The target is a carboxymuconolactone decarboxylase family protein from Chloroflexota.

Target sequence: MDTREARLERGRARRRELWGPEPPLDPSDPAYELQELMTEVLFGEVWSRPGLDVRSREIATLAALTVLGREPQLRSHIQAALNIGLTRQEITEILMQMAFYGGLPAALNALRVAREVFTERGIQAERLS

Starting nanobody, numbered sequentially along the chain: QVQLQESGGGLVQAGGSLRLSCAASGTLKYIYMMGWYRQAPGKERELVAGIKSDGSIKYADSVKGRFTISRDNAKNTVYLQMNSLKPEDTAVYYCAVLKWKYDGMWYKKLYWGQGTQVTVSS

The two are predicted to dock like this:
């Protein structure tokens, strides 16, 4: 787009779509500047390009995080996937398929993470707001 | 890192009342929701009532009008007032806390208590 400020605002809007209001990050956190760059570029540019919709981007992200074994990020993105309308069955299918591209232990670990998120979902009371 | 202590369960006759309490301790920053689940023998654990940090509340349809959830923010304690109890309410009741956790990204993490038995006799 045009300005850094516009990219950051667009990235924040995308993050709100994926996760809702998030707690503020402490400016003294060692990752603060990298998180601002992620908001600006990853969410404000890459995730905001019109050539692939948000749902399809989340599917690709889940697959990559499963194969790479990035469980904190996977947990966050499974929650985002549910927020934007992917079903429990769809998420399970995505992760299970990765057994044959990233190995059975990676897929089994990812399915355990998904089970934990599915259990937690009930207390979130989907869209209480 | 979050400990949950339930109390208030027990045996009660149908039509009676119980009040459950759950005190949270440990790392309590960024609580998103506190609530109660229950699990009857042979059934899956189900949400009973939840209260978000902004005060909004949800009840399971089966307990609406009979159960009231409330929260003491100063003590990080959540309560479930259970009135007009029925034998179908017999279950282990679990306190739950949903909070934001940061590990490179924010995500919500659910914490459970050990549960308290509620038995409603006819």

All structures and outcomes here came from computational prediction, not measurement, and real binding may differ.

The first variant paired M33->Q in the nanobody's CDR1 with W100->N in CDR3, and it scored below the parent sequence. M33 had made no steady contact, whereas W100 had rested against the target's loop residues E22 and P23. With both edits, the binder could no longer be placed reliably. Aromatic rings stack well on proline and a small amide is a poor substitute, so losing the tryptophan was a plausible cause, though the two effects could not be separated.

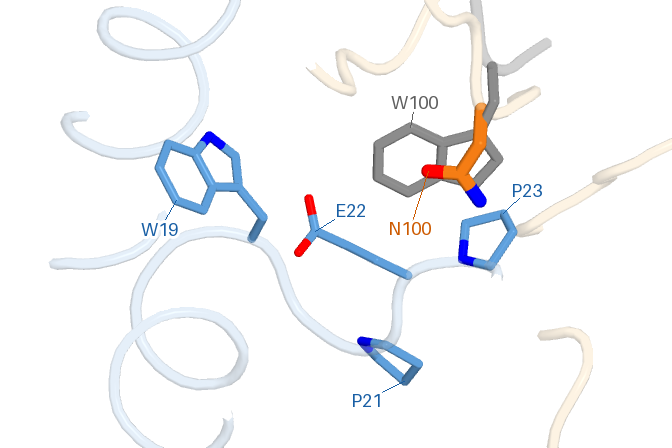
W100->N near the target's W19, P21, E22 and P23, with the old side chain in gray, the new one in orange and target residues in blue. Dashes in these pictures mark polar contacts in a single prediction; the description keeps to bonds found in a majority of the models.

L110->K, in CDR3, was expected to hurt binding. The leucine had lain against the target's E120, and with lysine the model found no convincing arrangement of the complex. A positive charge beside a glutamate can look attractive, but this position probably depended on a compact, nonpolar side chain covering the carbon portion of E120.

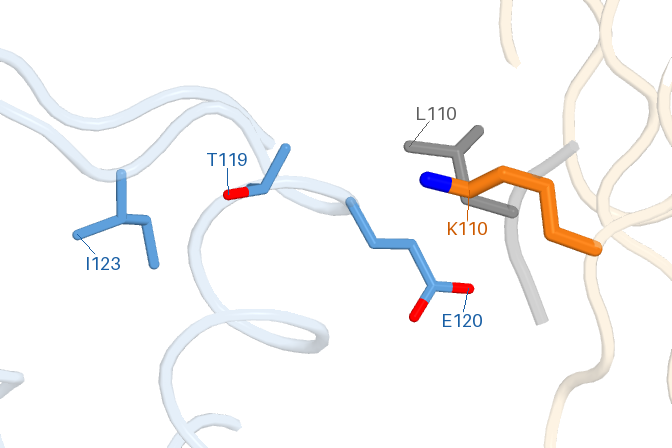
L110->K beside the target's T119, E120 and I123.

With Y30->F in CDR1, the prediction was essentially unchanged, and the tyrosine stayed. Both rings leaned on the target's P23. Phenylalanine lacks only the hydroxyl group, which suggested that the ring supplied what mattered in this contact.

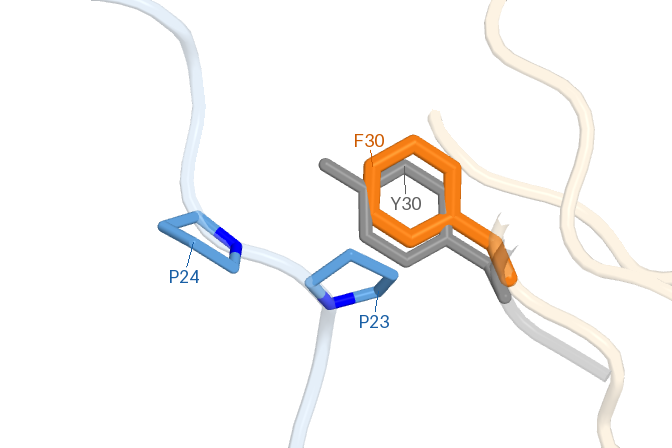
Y30->F next to the target's P23 and P24.

M33->I, a single edit in CDR1, gave a poorer predicted binder. The methionine had no consistent partner on the target, yet the isoleucine variant's placement became uncertain, so no lost contact explained the result. Isoleucine branches close to the backbone and may have fitted less well than a longer, more flexible side chain.

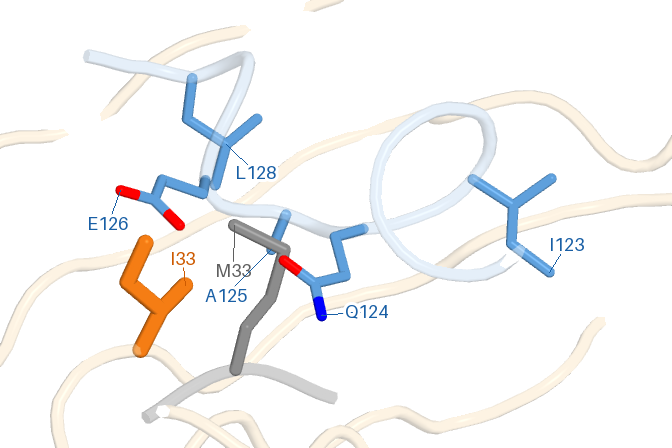
M33->I with the target's I123, Q124, A125, E126 and L128.

The CDR3 edit M105->H came out behind in the prediction. Methionine had nestled among the target's W19, Q73, S76 and H77, while histidine left the binder without a dependable docking position. The shorter, more polar histidine may have been unable to provide the nonpolar surface that this pocket favored.

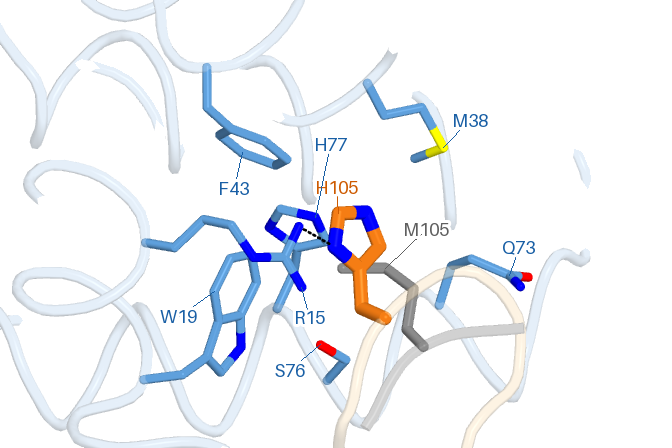
M105->H amid the target's R15, W19, M38, F43, Q73, S76 and H77.

Further along CDR3, K108->S scored below the parent sequence. K108 had formed a hydrogen bond to the target's Q79 through its backbone, and the serine variant yielded no trustworthy model of the interface. Serine has the same backbone groups, so that bond alone did not explain the decline. The long side chain or its charge may have helped hold the loop in place.

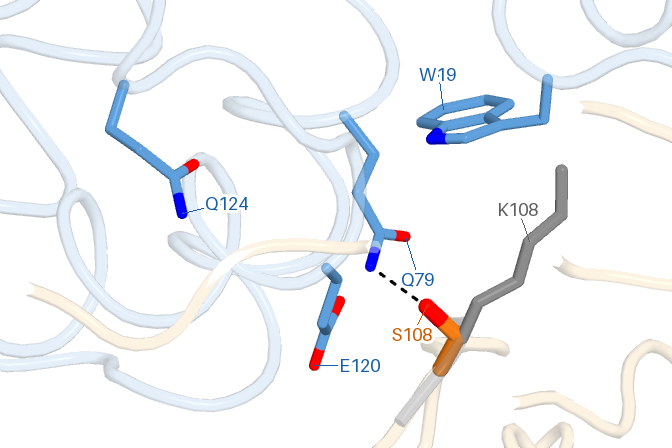
K108->S near the target's W19, Q79, E120 and Q124.

Its CDR3 neighbor was edited next, and Y107->L came out about level in the prediction, so it was not kept. Tyrosine had spread across the target's P72, R75 and S76, whereas leucine reached only P72. The binder's K108 also lost its backbone hydrogen bond to Q79, while its K58 gained a hydrogen bond to the backbone of the target's R121. That gain may have offset the losses.

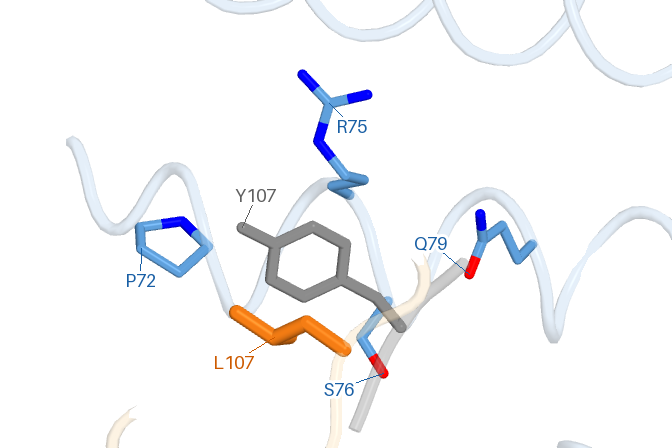
Y107->L alongside the target's P72, R75, S76 and Q79.

W106->L, also in CDR3, was expected to weaken binding. The tryptophan had pressed against the target's P23 and hydrogen-bonded to that residue's backbone, while its own backbone bonded to the target's S76. With leucine, the binding geometry was unresolved. Tryptophan offers both a broad ring and an NH donor, a good match for an exposed proline and its carbonyl. Leucine has neither, which likely accounted for the drop.

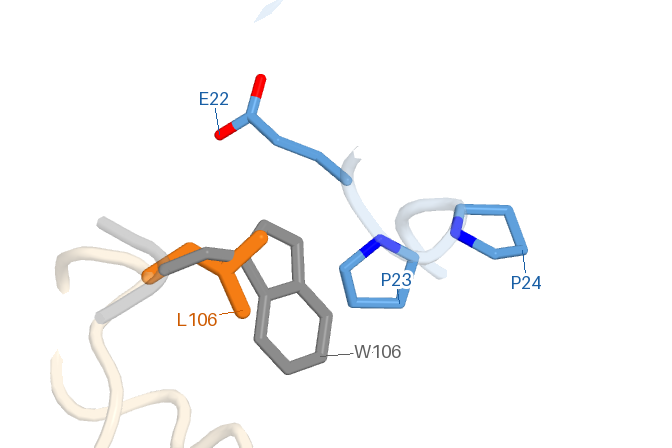
W106->L by the target's E22, P23 and P24.

At the base of CDR3, V97->M produced a poorer predicted binder. Valine had not touched the target consistently, but the methionine variant could not be docked with any certainty. Contacts offered no explanation, though a longer side chain here might have disturbed the nanobody's own packing beneath the loop.

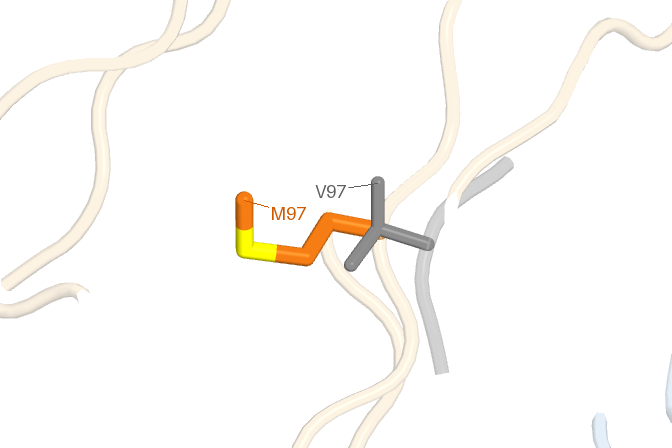
V97->M, with no target residue near enough to be drawn.

Y102->I, in CDR3, came out ahead in the prediction and became part of the parent sequence. Tyrosine had sat against the target's L25 and made a hydrogen bond to Q35, whereas isoleucine only grazed them. Meanwhile, the binder's W106 picked up a contact with the target's E22. The smaller side chain may have let the loop settle more favorably, enough to outweigh the lost hydrogen bond.

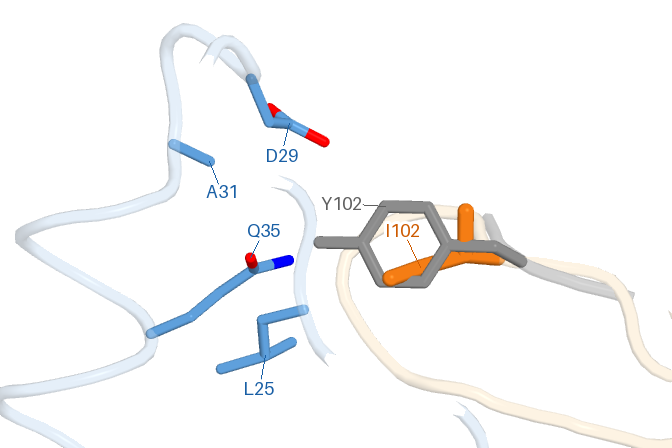
Y102->I near the target's L25, D29, A31 and Q35.

Two CDR3 edits, D103->N and K109->F, were then made together, and the variant scored far below the parent sequence. D103 had touched the target's P72 and used its backbone to hydrogen-bond with Q73. K109 had been close to the target's R75, a potentially repulsive pairing of positive charges. Any relief from removing it was not enough, as the variant had no well-defined position on the target. Losing the aspartate's charge, adding a bulky ring, or both could have been responsible.

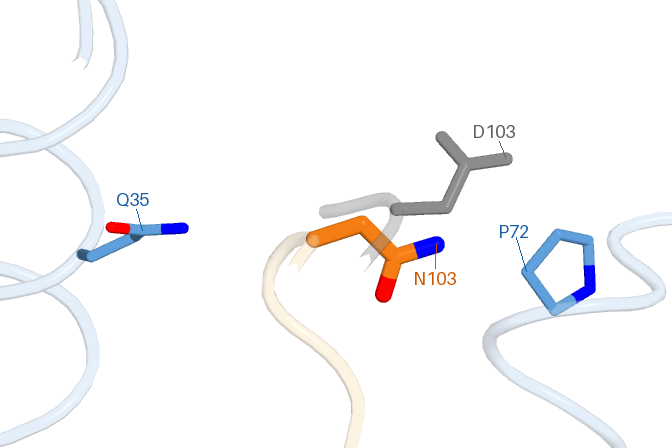
D103->N near the target's Q35 and P72, with the variant superimposed on the earlier design's pose.

M105->Y in CDR3 made little difference to predicted binding, and methionine was retained. In the parent sequence, it now contacted the target's W19, M38, Q73 and H77. Tyrosine preserved all of these, reached S76 as well and formed a hydrogen bond to H77. The pocket could thus accommodate a ring, and the contrast with histidine suggested that it needed a sufficiently large, mostly nonpolar side chain. The added contacts brought no clear benefit.

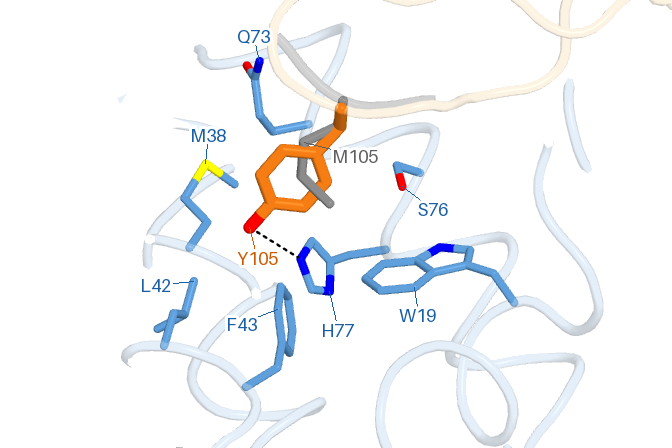
M105->Y among the target's W19, M38, L42, F43, Q73, S76 and H77.

Back in CDR1, M33->R was expected to help, and it joined Y102->I in the parent sequence. Where methionine had made no lasting contact, arginine formed a hydrogen bond to the backbone of the target's E120. Its long side chain ends in hydrogen-bond donors well suited to a carbonyl near the end of a helix. That reach probably set it apart from the shorter isoleucine and glutamine, although glutamine had never been tried alone.

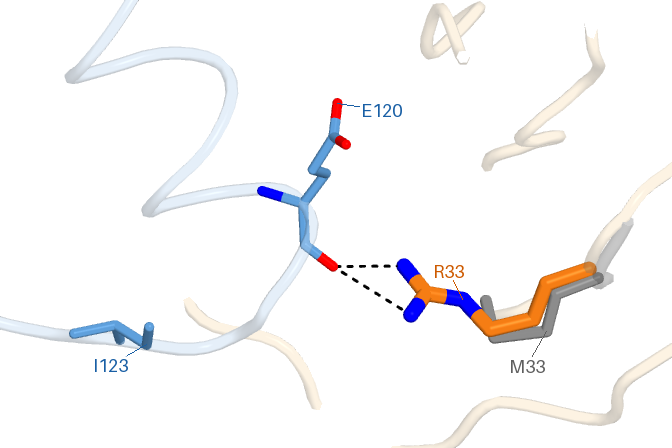
M33->R beside the target's E120 and I123.

Reversing a CDR3 charge with K101->E gave a much poorer predicted binder. Neither residue had a steady contact with the target, but the interface shifted elsewhere. The binder's G104 gained a backbone hydrogen bond to the target's Q35, and its W106 reached L25. At the same time, framework residue Y37 lost both its packing and its hydrogen bond with the target's T119, and K108 no longer rested on Q79. The reversal may have altered the loop's shape or its attraction to an acidic part of the target, but the contacts did not establish why the penalty was so large.

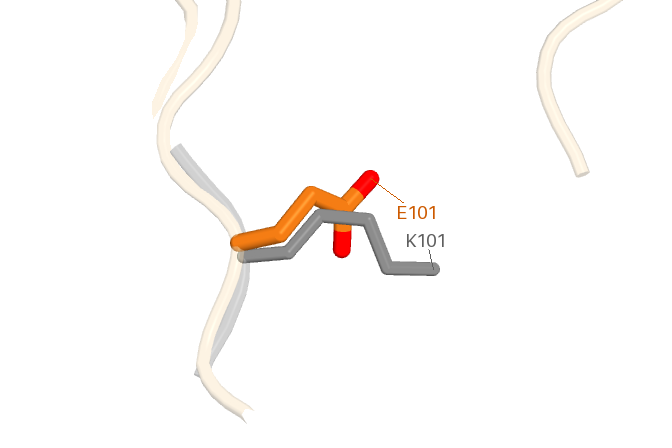
K101->E, which had no target residue close enough to show.

D103->L, in CDR3, came out behind in the prediction. Like aspartate, leucine touched the target's P72 and kept the backbone hydrogen bond to Q73. Nearby, the binder's M105 traded its contact with the target's M38 for one with S76, perhaps sitting less deeply in its pocket. Both replacements at 103 had removed a negative charge, hinting that aspartate helped shape the loop, though only the leucine variant isolated this position.

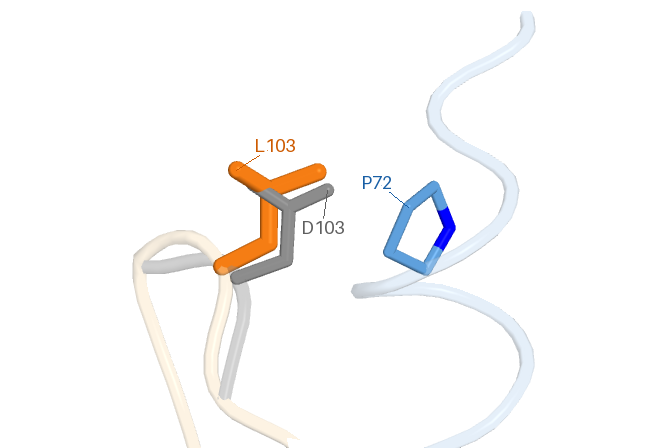
D103->L next to the target's P72.

In CDR2, I57->T and K58->M together scored above the parent sequence, and both were carried forward. Position 57 had no regular target contact before or after. K58 had only brushed the target's R121, and methionine made no steady contact, while the binder's K108 stopped resting on the target's Q79. These changes did not explain the gain. Removing a positive charge near R121 may have helped, as might a more polar residue at 57, but neither edit could be credited individually.

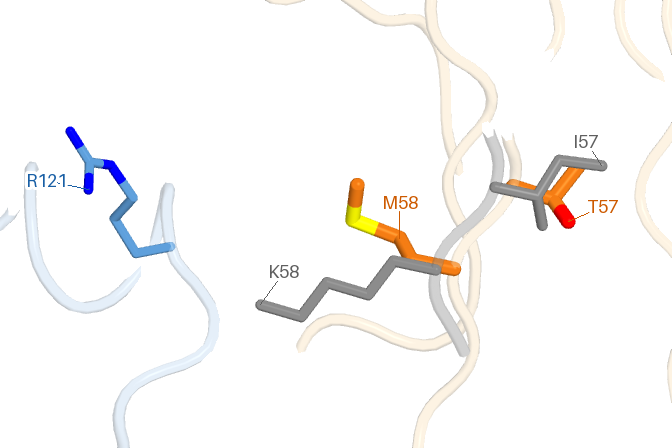
I57->T and K58->M, shown with the target's R121.

That variant was the best overall, combining M33->R, I57->T, K58->M and Y102->I. It was a far better predicted binder than the starting nanobody, although confidence in its modelled interface was only moderate.

Final sequence: QVQLQESGGGLVQAGGSLRLSCAASGTLKYIYRMGWYRQAPGKERELVAGIKSDGSTMYADSVKGRFTISRDNAKNTVYLQMNSLKPEDTAVYYCAVLKWKIDGMWYKKLYWGQGTQVTVSS

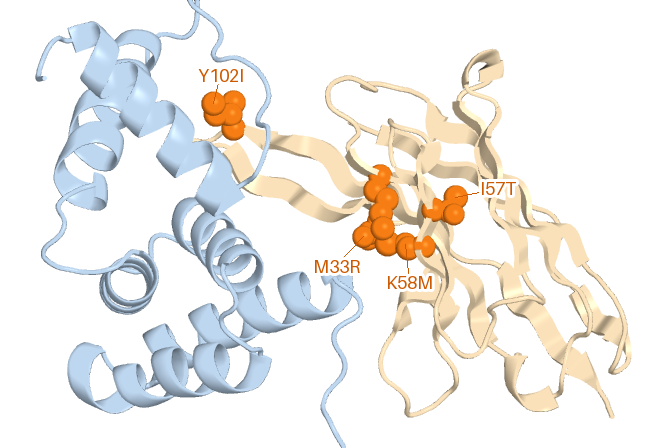
The whole final complex, with the target in pale blue, the binder in pale orange and side chains that differ from the start as orange spheres.

Against this target, the predictions favored a binder that gripped mainly through CDR3. Aromatic rings at binder positions 30, 100 and 106 covered the target's loop around P23, with tryptophan at 106 also donating a hydrogen bond. Position 105 needed a large, mostly nonpolar residue, methionine or tyrosine, for the pocket formed by the target's W19, M38, Q73 and H77. Tyrosine or leucine at 107 covered the target's P72, and the backbone of binder residues 103, 106 and 108 bonded to its Q73, S76 and Q79.

A second patch lay around the target's T119 to G122. Here the favored binder offered hydrogen bonds to the target's backbone from R33 and Y37, with nonpolar packing from L47, L98, L110 and W112. At the margins, the predictions preferred isoleucine to tyrosine at 102, and T57 with M58 as a pair.

They argued against leucine at 103 or 106, histidine at 105, serine at 108 and lysine at 110, as well as the pairs Q33 with N100 and N103 with F109. Positions without steady target contacts also called for care: isoleucine at 33, methionine at 97 and especially glutamate at 101 were all expected to weaken binding.